# Binding a mixed surface on a KARI Rossmann domain

How does a small protein cover a surface that combines oily side chains, exposed backbone and charged groups? Burying the oily parts is favorable, but each polar group stripped of water needs a new partner. That was the problem for a 70-residue minibinder directed at a KARI N-terminal Rossmann domain-containing protein from Bacillales.

The target sequence: MMPSKLQVPDYLYGKTIAILGYSSEGKEYARLLREQQIPVVIGLRPVDDTWTEAERDGFEVKTLWEAVESASIIQVW

The starting binder: SVNFNPYEVDEYILITRDKKGVVRQFNIEVPNPDIAYERVRDVYLSFRRQGVIVRAFVRIKGEVYEVDLN

A model of the two together, with the target as the first chain:
Amino acid sequence: MMPSKLQVPDYLYGKTIAILGYSSEGKEYARLLREQQIPVVIGLRPVDDTWTEAERDGFEVKTLWEAVESASIIQVW
Amino acid sequence: SVNFNPYEVDEYILITRDKKGVVRQFNIEVPNPDIAYERVRDVYLSFRRQGVIVRAFVRIKGEVYEVDLN
Repeated sequence: MMPSKLQVPDYLYGKTIAILGYSSEGKEYARLLREQQIPVVIGLRPVDDTWTEAERDGFEVKTLWEAVESASIIQVW
Repeated sequence: SVNFNPYEVDEYILITRDKKGVVRQFNIEVPNPDIAYERVRDVYLSFRRQGVIVRAFVRIKGEVYEVDLN
């Protein structure tokens, strides 16, 4: 059985994570991080159609640059 | 044009120096290479628009290369 790509490595605990993108994979990973009580900010372009969806799902959303500036760890999904 | 294959990049590294001379390093992991180049380039250009000096690097197969994202 192939290992899951959605594991939360130990080095993420205690950090604020920026997820750049709200694709299906990025959305799933952001939810996993929140379930583990890891703070997440979603970074999106202002014109991104998923901006409102991410906010409705309860995530803090910032522009890409703002998200990068505010996070300890940055991942592009 | 792009001088590297974005699908081979597993990490982008941005090293910035702001107007006060403060140096920062941003390690940007790439679990999804489909959009990473465009998103990181957007961040890179945003730093430049703020007057921040920024250098960009890619990690490919364990090796780090400086790249031009202009």

All structures and binding effects described here were predicted by computer, and none was measured at the bench.

The binder set its second strand, a loop and its first helix against the target. Each variant carried one substitution and was compared with the parent, meaning the best design up to that point.

## The paired strand and its loop

Changing glutamate 29 to isoleucine, in the binder's second strand, made binding far less likely by the model. Glu29 had hydrogen-bonded to the target's Tyr11 and Gln75, while its backbone paired with target Ile74 and Val76. The variant could not be placed reliably, perhaps in part because isoleucine has no polar side-chain group.

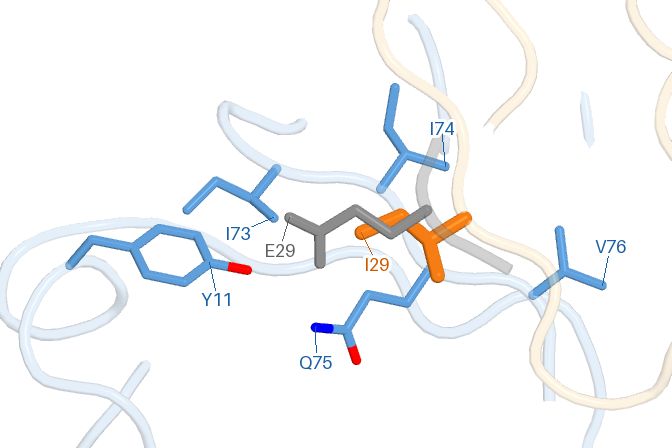
Glutamate 29 to isoleucine, overlaid on the parent's pose, with the old side chain gray, the new one orange, and target residues including Tyr11 and Gln75 blue. In every panel, a dashed line is a polar contact in that particular model; the text counts only contacts that most of the models share.

In the binder's loop, asparagine 32 to aspartate lowered predicted affinity. Asn32 had made a backbone hydrogen bond with target Val76 and rested against Trp77, whereas aspartate only grazed Val76. The binder's Pro31 and Ile35 also lost contacts, suggesting that the charge unsettled the loop.

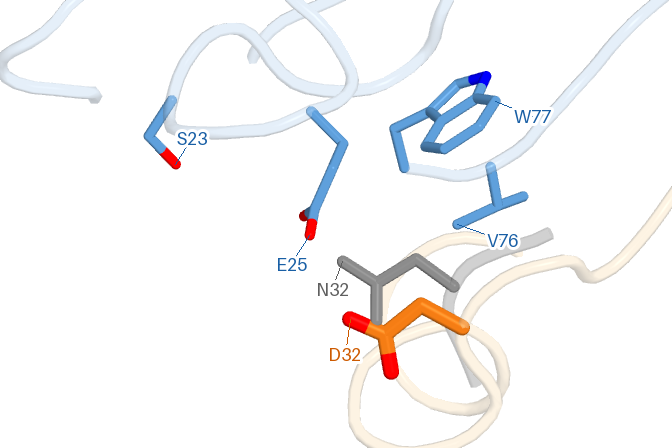
Asparagine 32 to aspartate, with target Ser23, Glu25, Val76 and Trp77.

## The helix face

Alanine 36 to threonine, in the binder's helix, ranked far worse. The alanine methyl had sat against target Val76, and with threonine the model found no dependable arrangement. A branched side chain may have been too bulky there.

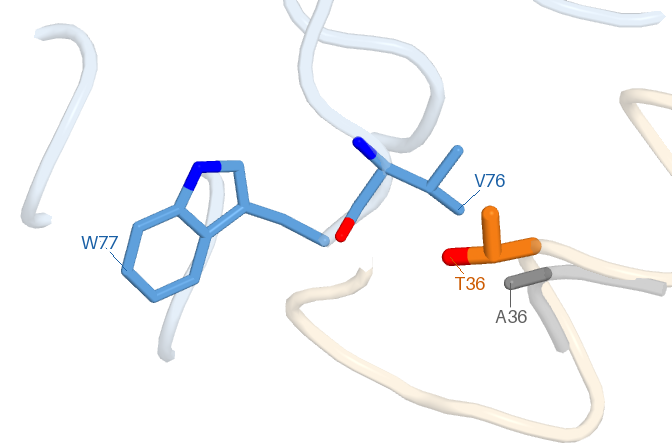
Alanine 36 to threonine, overlaid on the parent's pose beside target Val76 and Trp77.

With alanine 36 to lysine, predicted affinity fell steeply. No trustworthy complex emerged, plausibly because a long, charged chain could not replace a methyl group against target Val76.

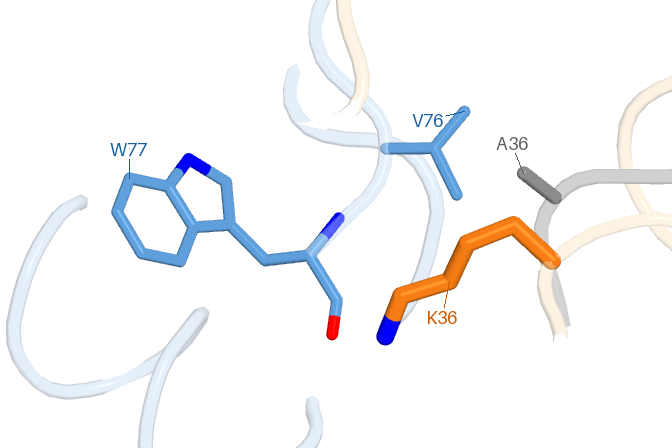
Alanine 36 to lysine, with target Val76 and Trp77.

Farther along the helix, valine 43 to tyrosine was expected to give a much weaker binder. Valine had nestled against the target's Leu64 and Val68. The variant's placement was uncertain, so crowding by the large ring was only a likely explanation.

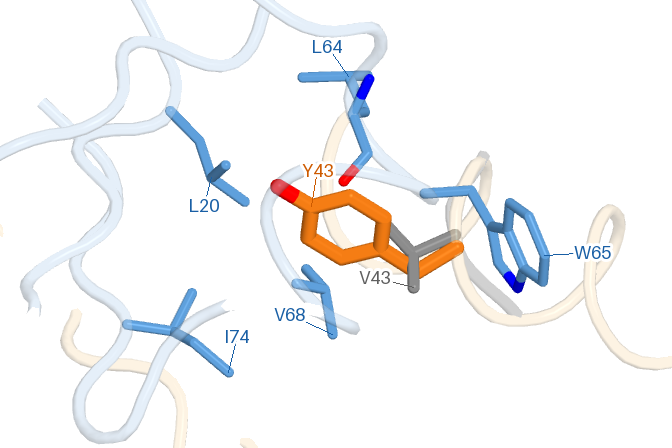
Valine 43 to tyrosine, overlaid on the parent's pose near target Leu64, Trp65 and Val68.

## Across the strand and helix

Back on the strand, glutamate 29 to aspartate ranked worse. Backbone pairing survived, as did contact with target Gln75, but the hydrogen bonds to Tyr11 and Gln75 disappeared. Since the charge was unchanged, the shorter reach probably mattered.

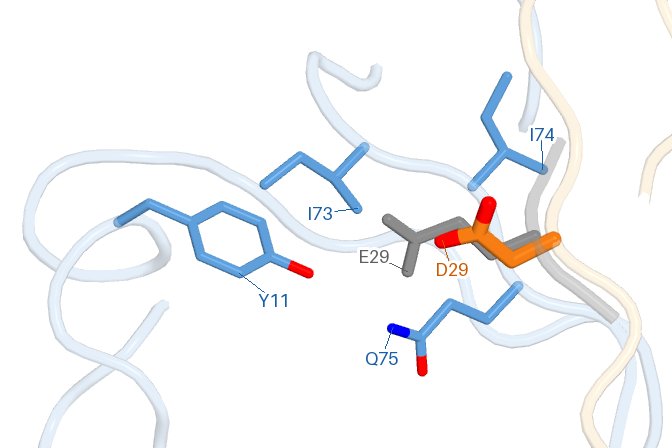
Glutamate 29 to aspartate, with target Tyr11, Ile73, Ile74 and Gln75.

The helix substitution aspartate 42 to tryptophan was less likely to bind, by the model. Asp42 had formed a salt bridge with target Arg45 and touched Leu64. Tryptophan could not supply that charge pairing, and the variant had no well-defined position on the target.

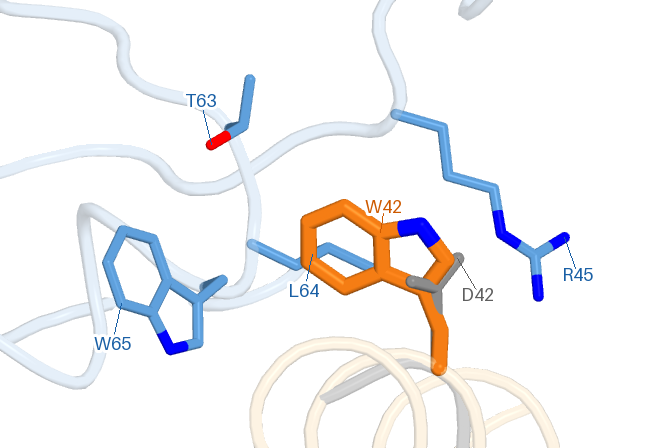
Aspartate 42 to tryptophan, overlaid on the parent's pose near target Arg45, Leu64 and Trp65.

One helical turn earlier, glutamate 38 to leucine left predicted affinity about the same. Glu38 had only brushed target Arg45, and leucine found no lasting partner, consistent with a peripheral position. The parent was retained.

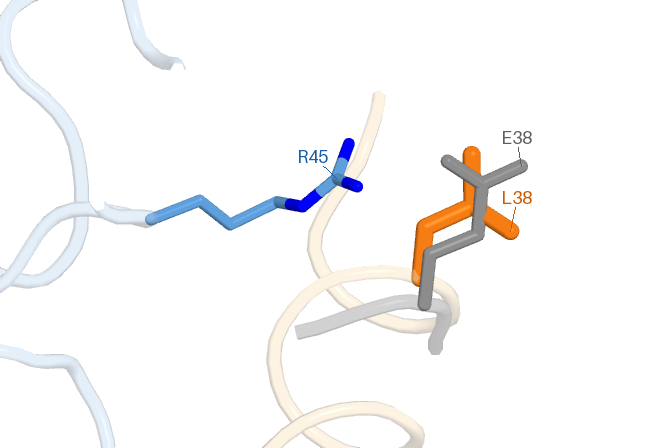
Glutamate 38 to leucine, with target Arg45.

Alanine 36 to leucine gave a far lower predicted affinity. The model could not settle on a complex, although leucine was chemically suited to target Val76. That pointed to size as the difficulty at this helix position.

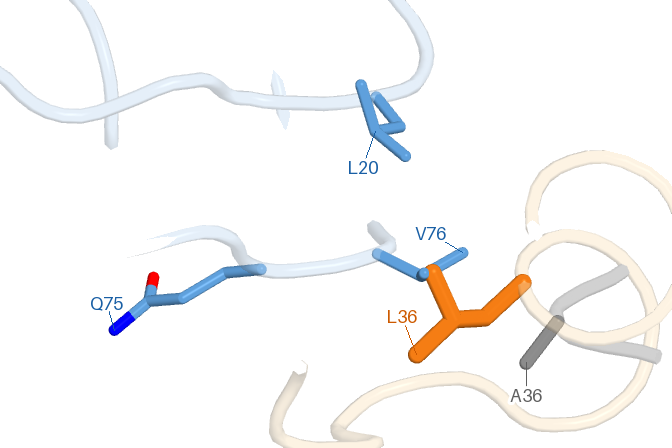
Alanine 36 to leucine, overlaid on the parent's pose near target Leu20, Gln75 and Val76.

On the strand, glutamate 29 to asparagine was expected to be a weaker binder. Like aspartate, it kept the backbone pairing but lost the hydrogen bonds to target Tyr11 and Gln75. Charged or neutral, the shorter side chain apparently could not span the gap.

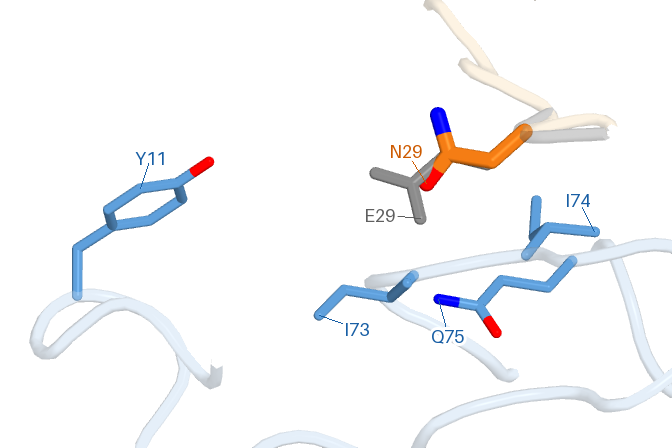
Glutamate 29 to asparagine, with target Tyr11, Ile73, Ile74 and Gln75.

## Around the target's Val76

When the helix was changed from arginine 39 to isoleucine, predicted affinity rose. Arg39 had lain against target Leu64 and Val76, but close to the positive charge of target Arg45. Isoleucine kept those hydrophobic contacts and added target Leu20, so it probably both relieved repulsion and improved the fit. This variant became the parent.

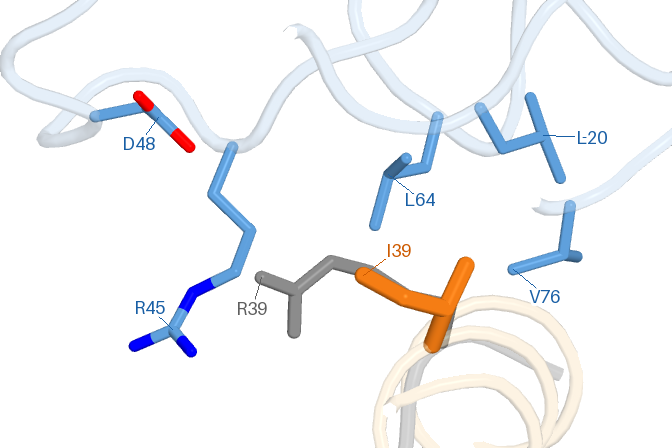
Arginine 39 to isoleucine, with target Leu20, Arg45, Leu64 and Val76.

In the loop, proline 31 to phenylalanine ranked far better. Both residues contacted target Gln75 and Trp77, but Phe31 added a backbone hydrogen bond with Val76. The binder's Ile35 also regained a Val76 contact lost in the previous step. Proline lacks an amide hydrogen and restricts the backbone, so replacing it may have let the strand pairing extend. The new parent carried both Ile39 and Phe31.

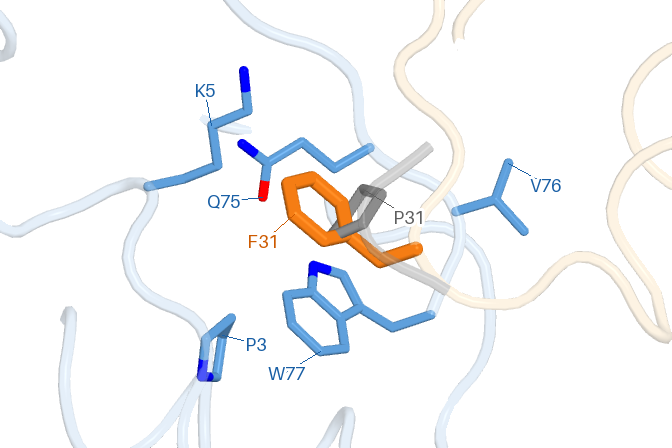
Proline 31 to phenylalanine, with target Gln75, Val76 and Trp77.

On that parent, alanine 36 to methionine made binding much less likely by the model. Methionine still touched target Val76, and the binder's strand even gained hydrogen bonds to target Ile74 and Tyr11. The contacts did not explain the drop, though it matched the other enlargements of Ala36.

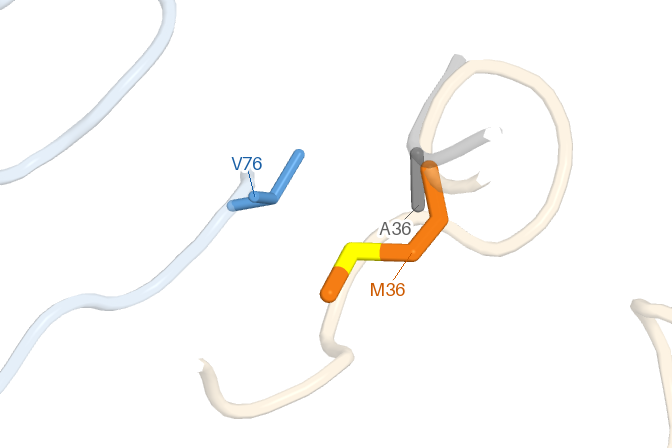
Alanine 36 to methionine, with target Val76.

Isoleucine 39 to methionine ranked about level with the parent. Methionine kept target Leu20 and Leu64 while trading Val76 for Gly21. Either uncharged, hydrophobic side chain seemed to suit this helix position, and Ile39 stayed.

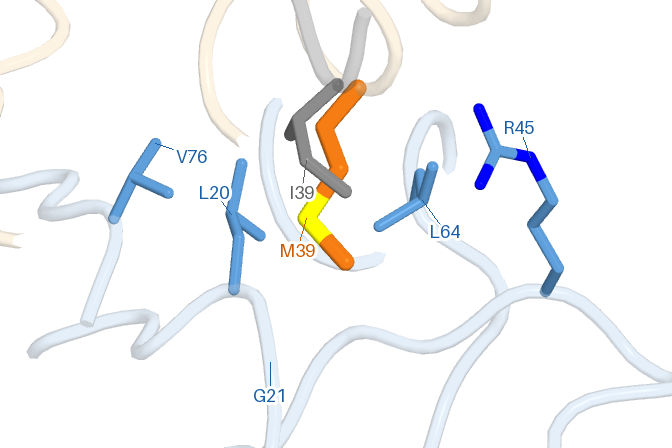
Isoleucine 39 to methionine, with target Leu20, Gly21, Leu64 and Val76.

## The loop at the target's Trp77, and the adjoining strand

With asparagine 32 to serine, predicted affinity fell. Serine preserved the backbone bond to target Val76 and the contact with Trp77, but lacked the hydrogen bond that Asn32 made to the Trp77 backbone in this parent. Together with the aspartate result, this suggested a preference for the neutral amide.

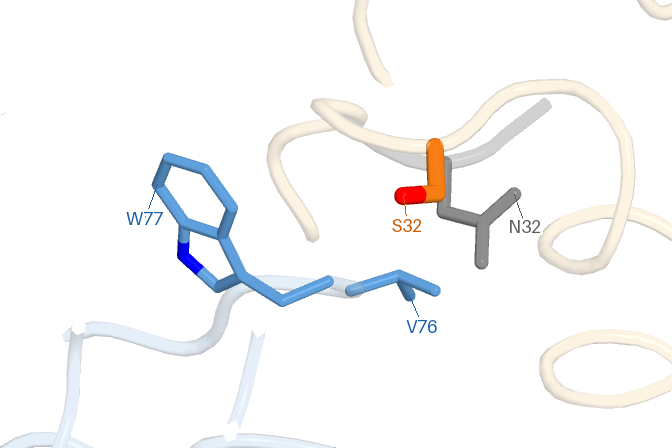
Asparagine 32 to serine, with target Val76 and Trp77.

Next door, phenylalanine 31 to leucine made little difference to predicted affinity. Leucine met the same target residues, Gln75 and Trp77, and kept the backbone bond to Val76. The earlier gain therefore probably owed more to removing proline than to adding an aromatic ring. Phe31 was kept.

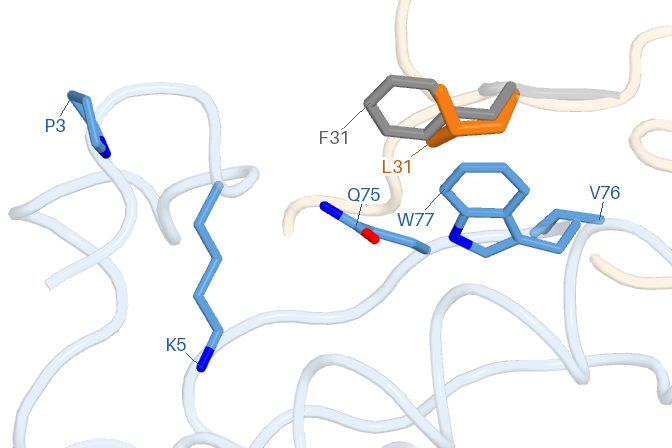
Phenylalanine 31 to leucine, with target Gln75, Val76 and Trp77.

On the strand, asparagine 27 to phenylalanine was about as likely to bind as the parent, by the model. Both residues merely skimmed target Ile74, so the ring apparently had little to cover. The substitution was not carried forward.

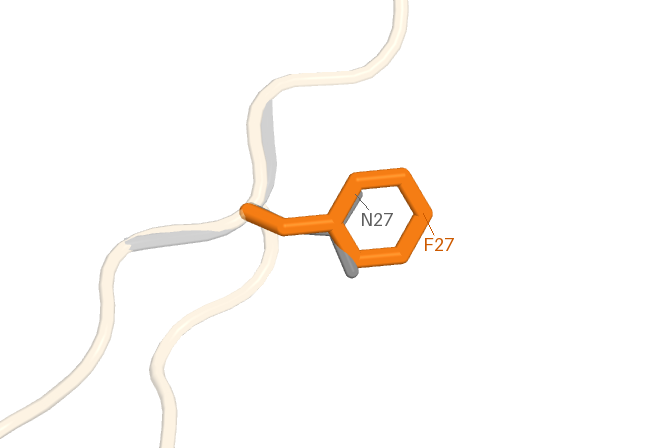
Asparagine 27 to phenylalanine, with no target residue near enough to draw.

## The whole interface

The best design combined arginine 39 to isoleucine with proline 31 to phenylalanine. It ranked far better than the start, and its interface was predicted with confidence.

Its sequence: SVNFNPYEVDEYILITRDKKGVVRQFNIEVFNPDIAYEIVRDVYLSFRRQGVIVRAFVRIKGEVYEVDLN

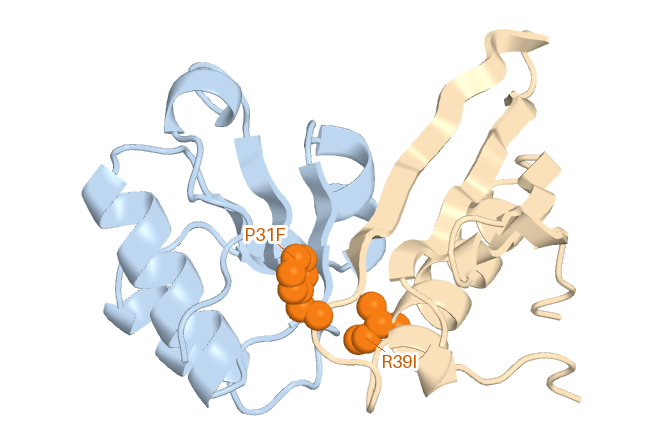
The final complex, with the target pale blue, the binder pale orange, and the substituted Phe31 and Ile39 side chains as orange spheres.

So what did this target want? Along its Ile74 to Trp77 stretch, the predictions favored backbone pairing with the binder's strand and loop. That went with a long polar glutamate at binder position 29, phenylalanine or leucine at 31, and asparagine at 32. On the helix they favored a small alanine at 36, isoleucine or methionine at 39, aspartate at 42 opposite target Arg45, and a compact valine at 43. The binder's Phe26 and Ile28 covered target Ile74, and its Ser46, Phe47 and Gln50 met target Trp65, although no variant tested those positions.

The predictions argued against proline at 31, shorter or nonpolar replacements at 29, aspartate or serine at 32, and arginine at 39 beside the target's own arginine. They also disfavored the large rings tried at 42 and 43, and every larger side chain tried at 36.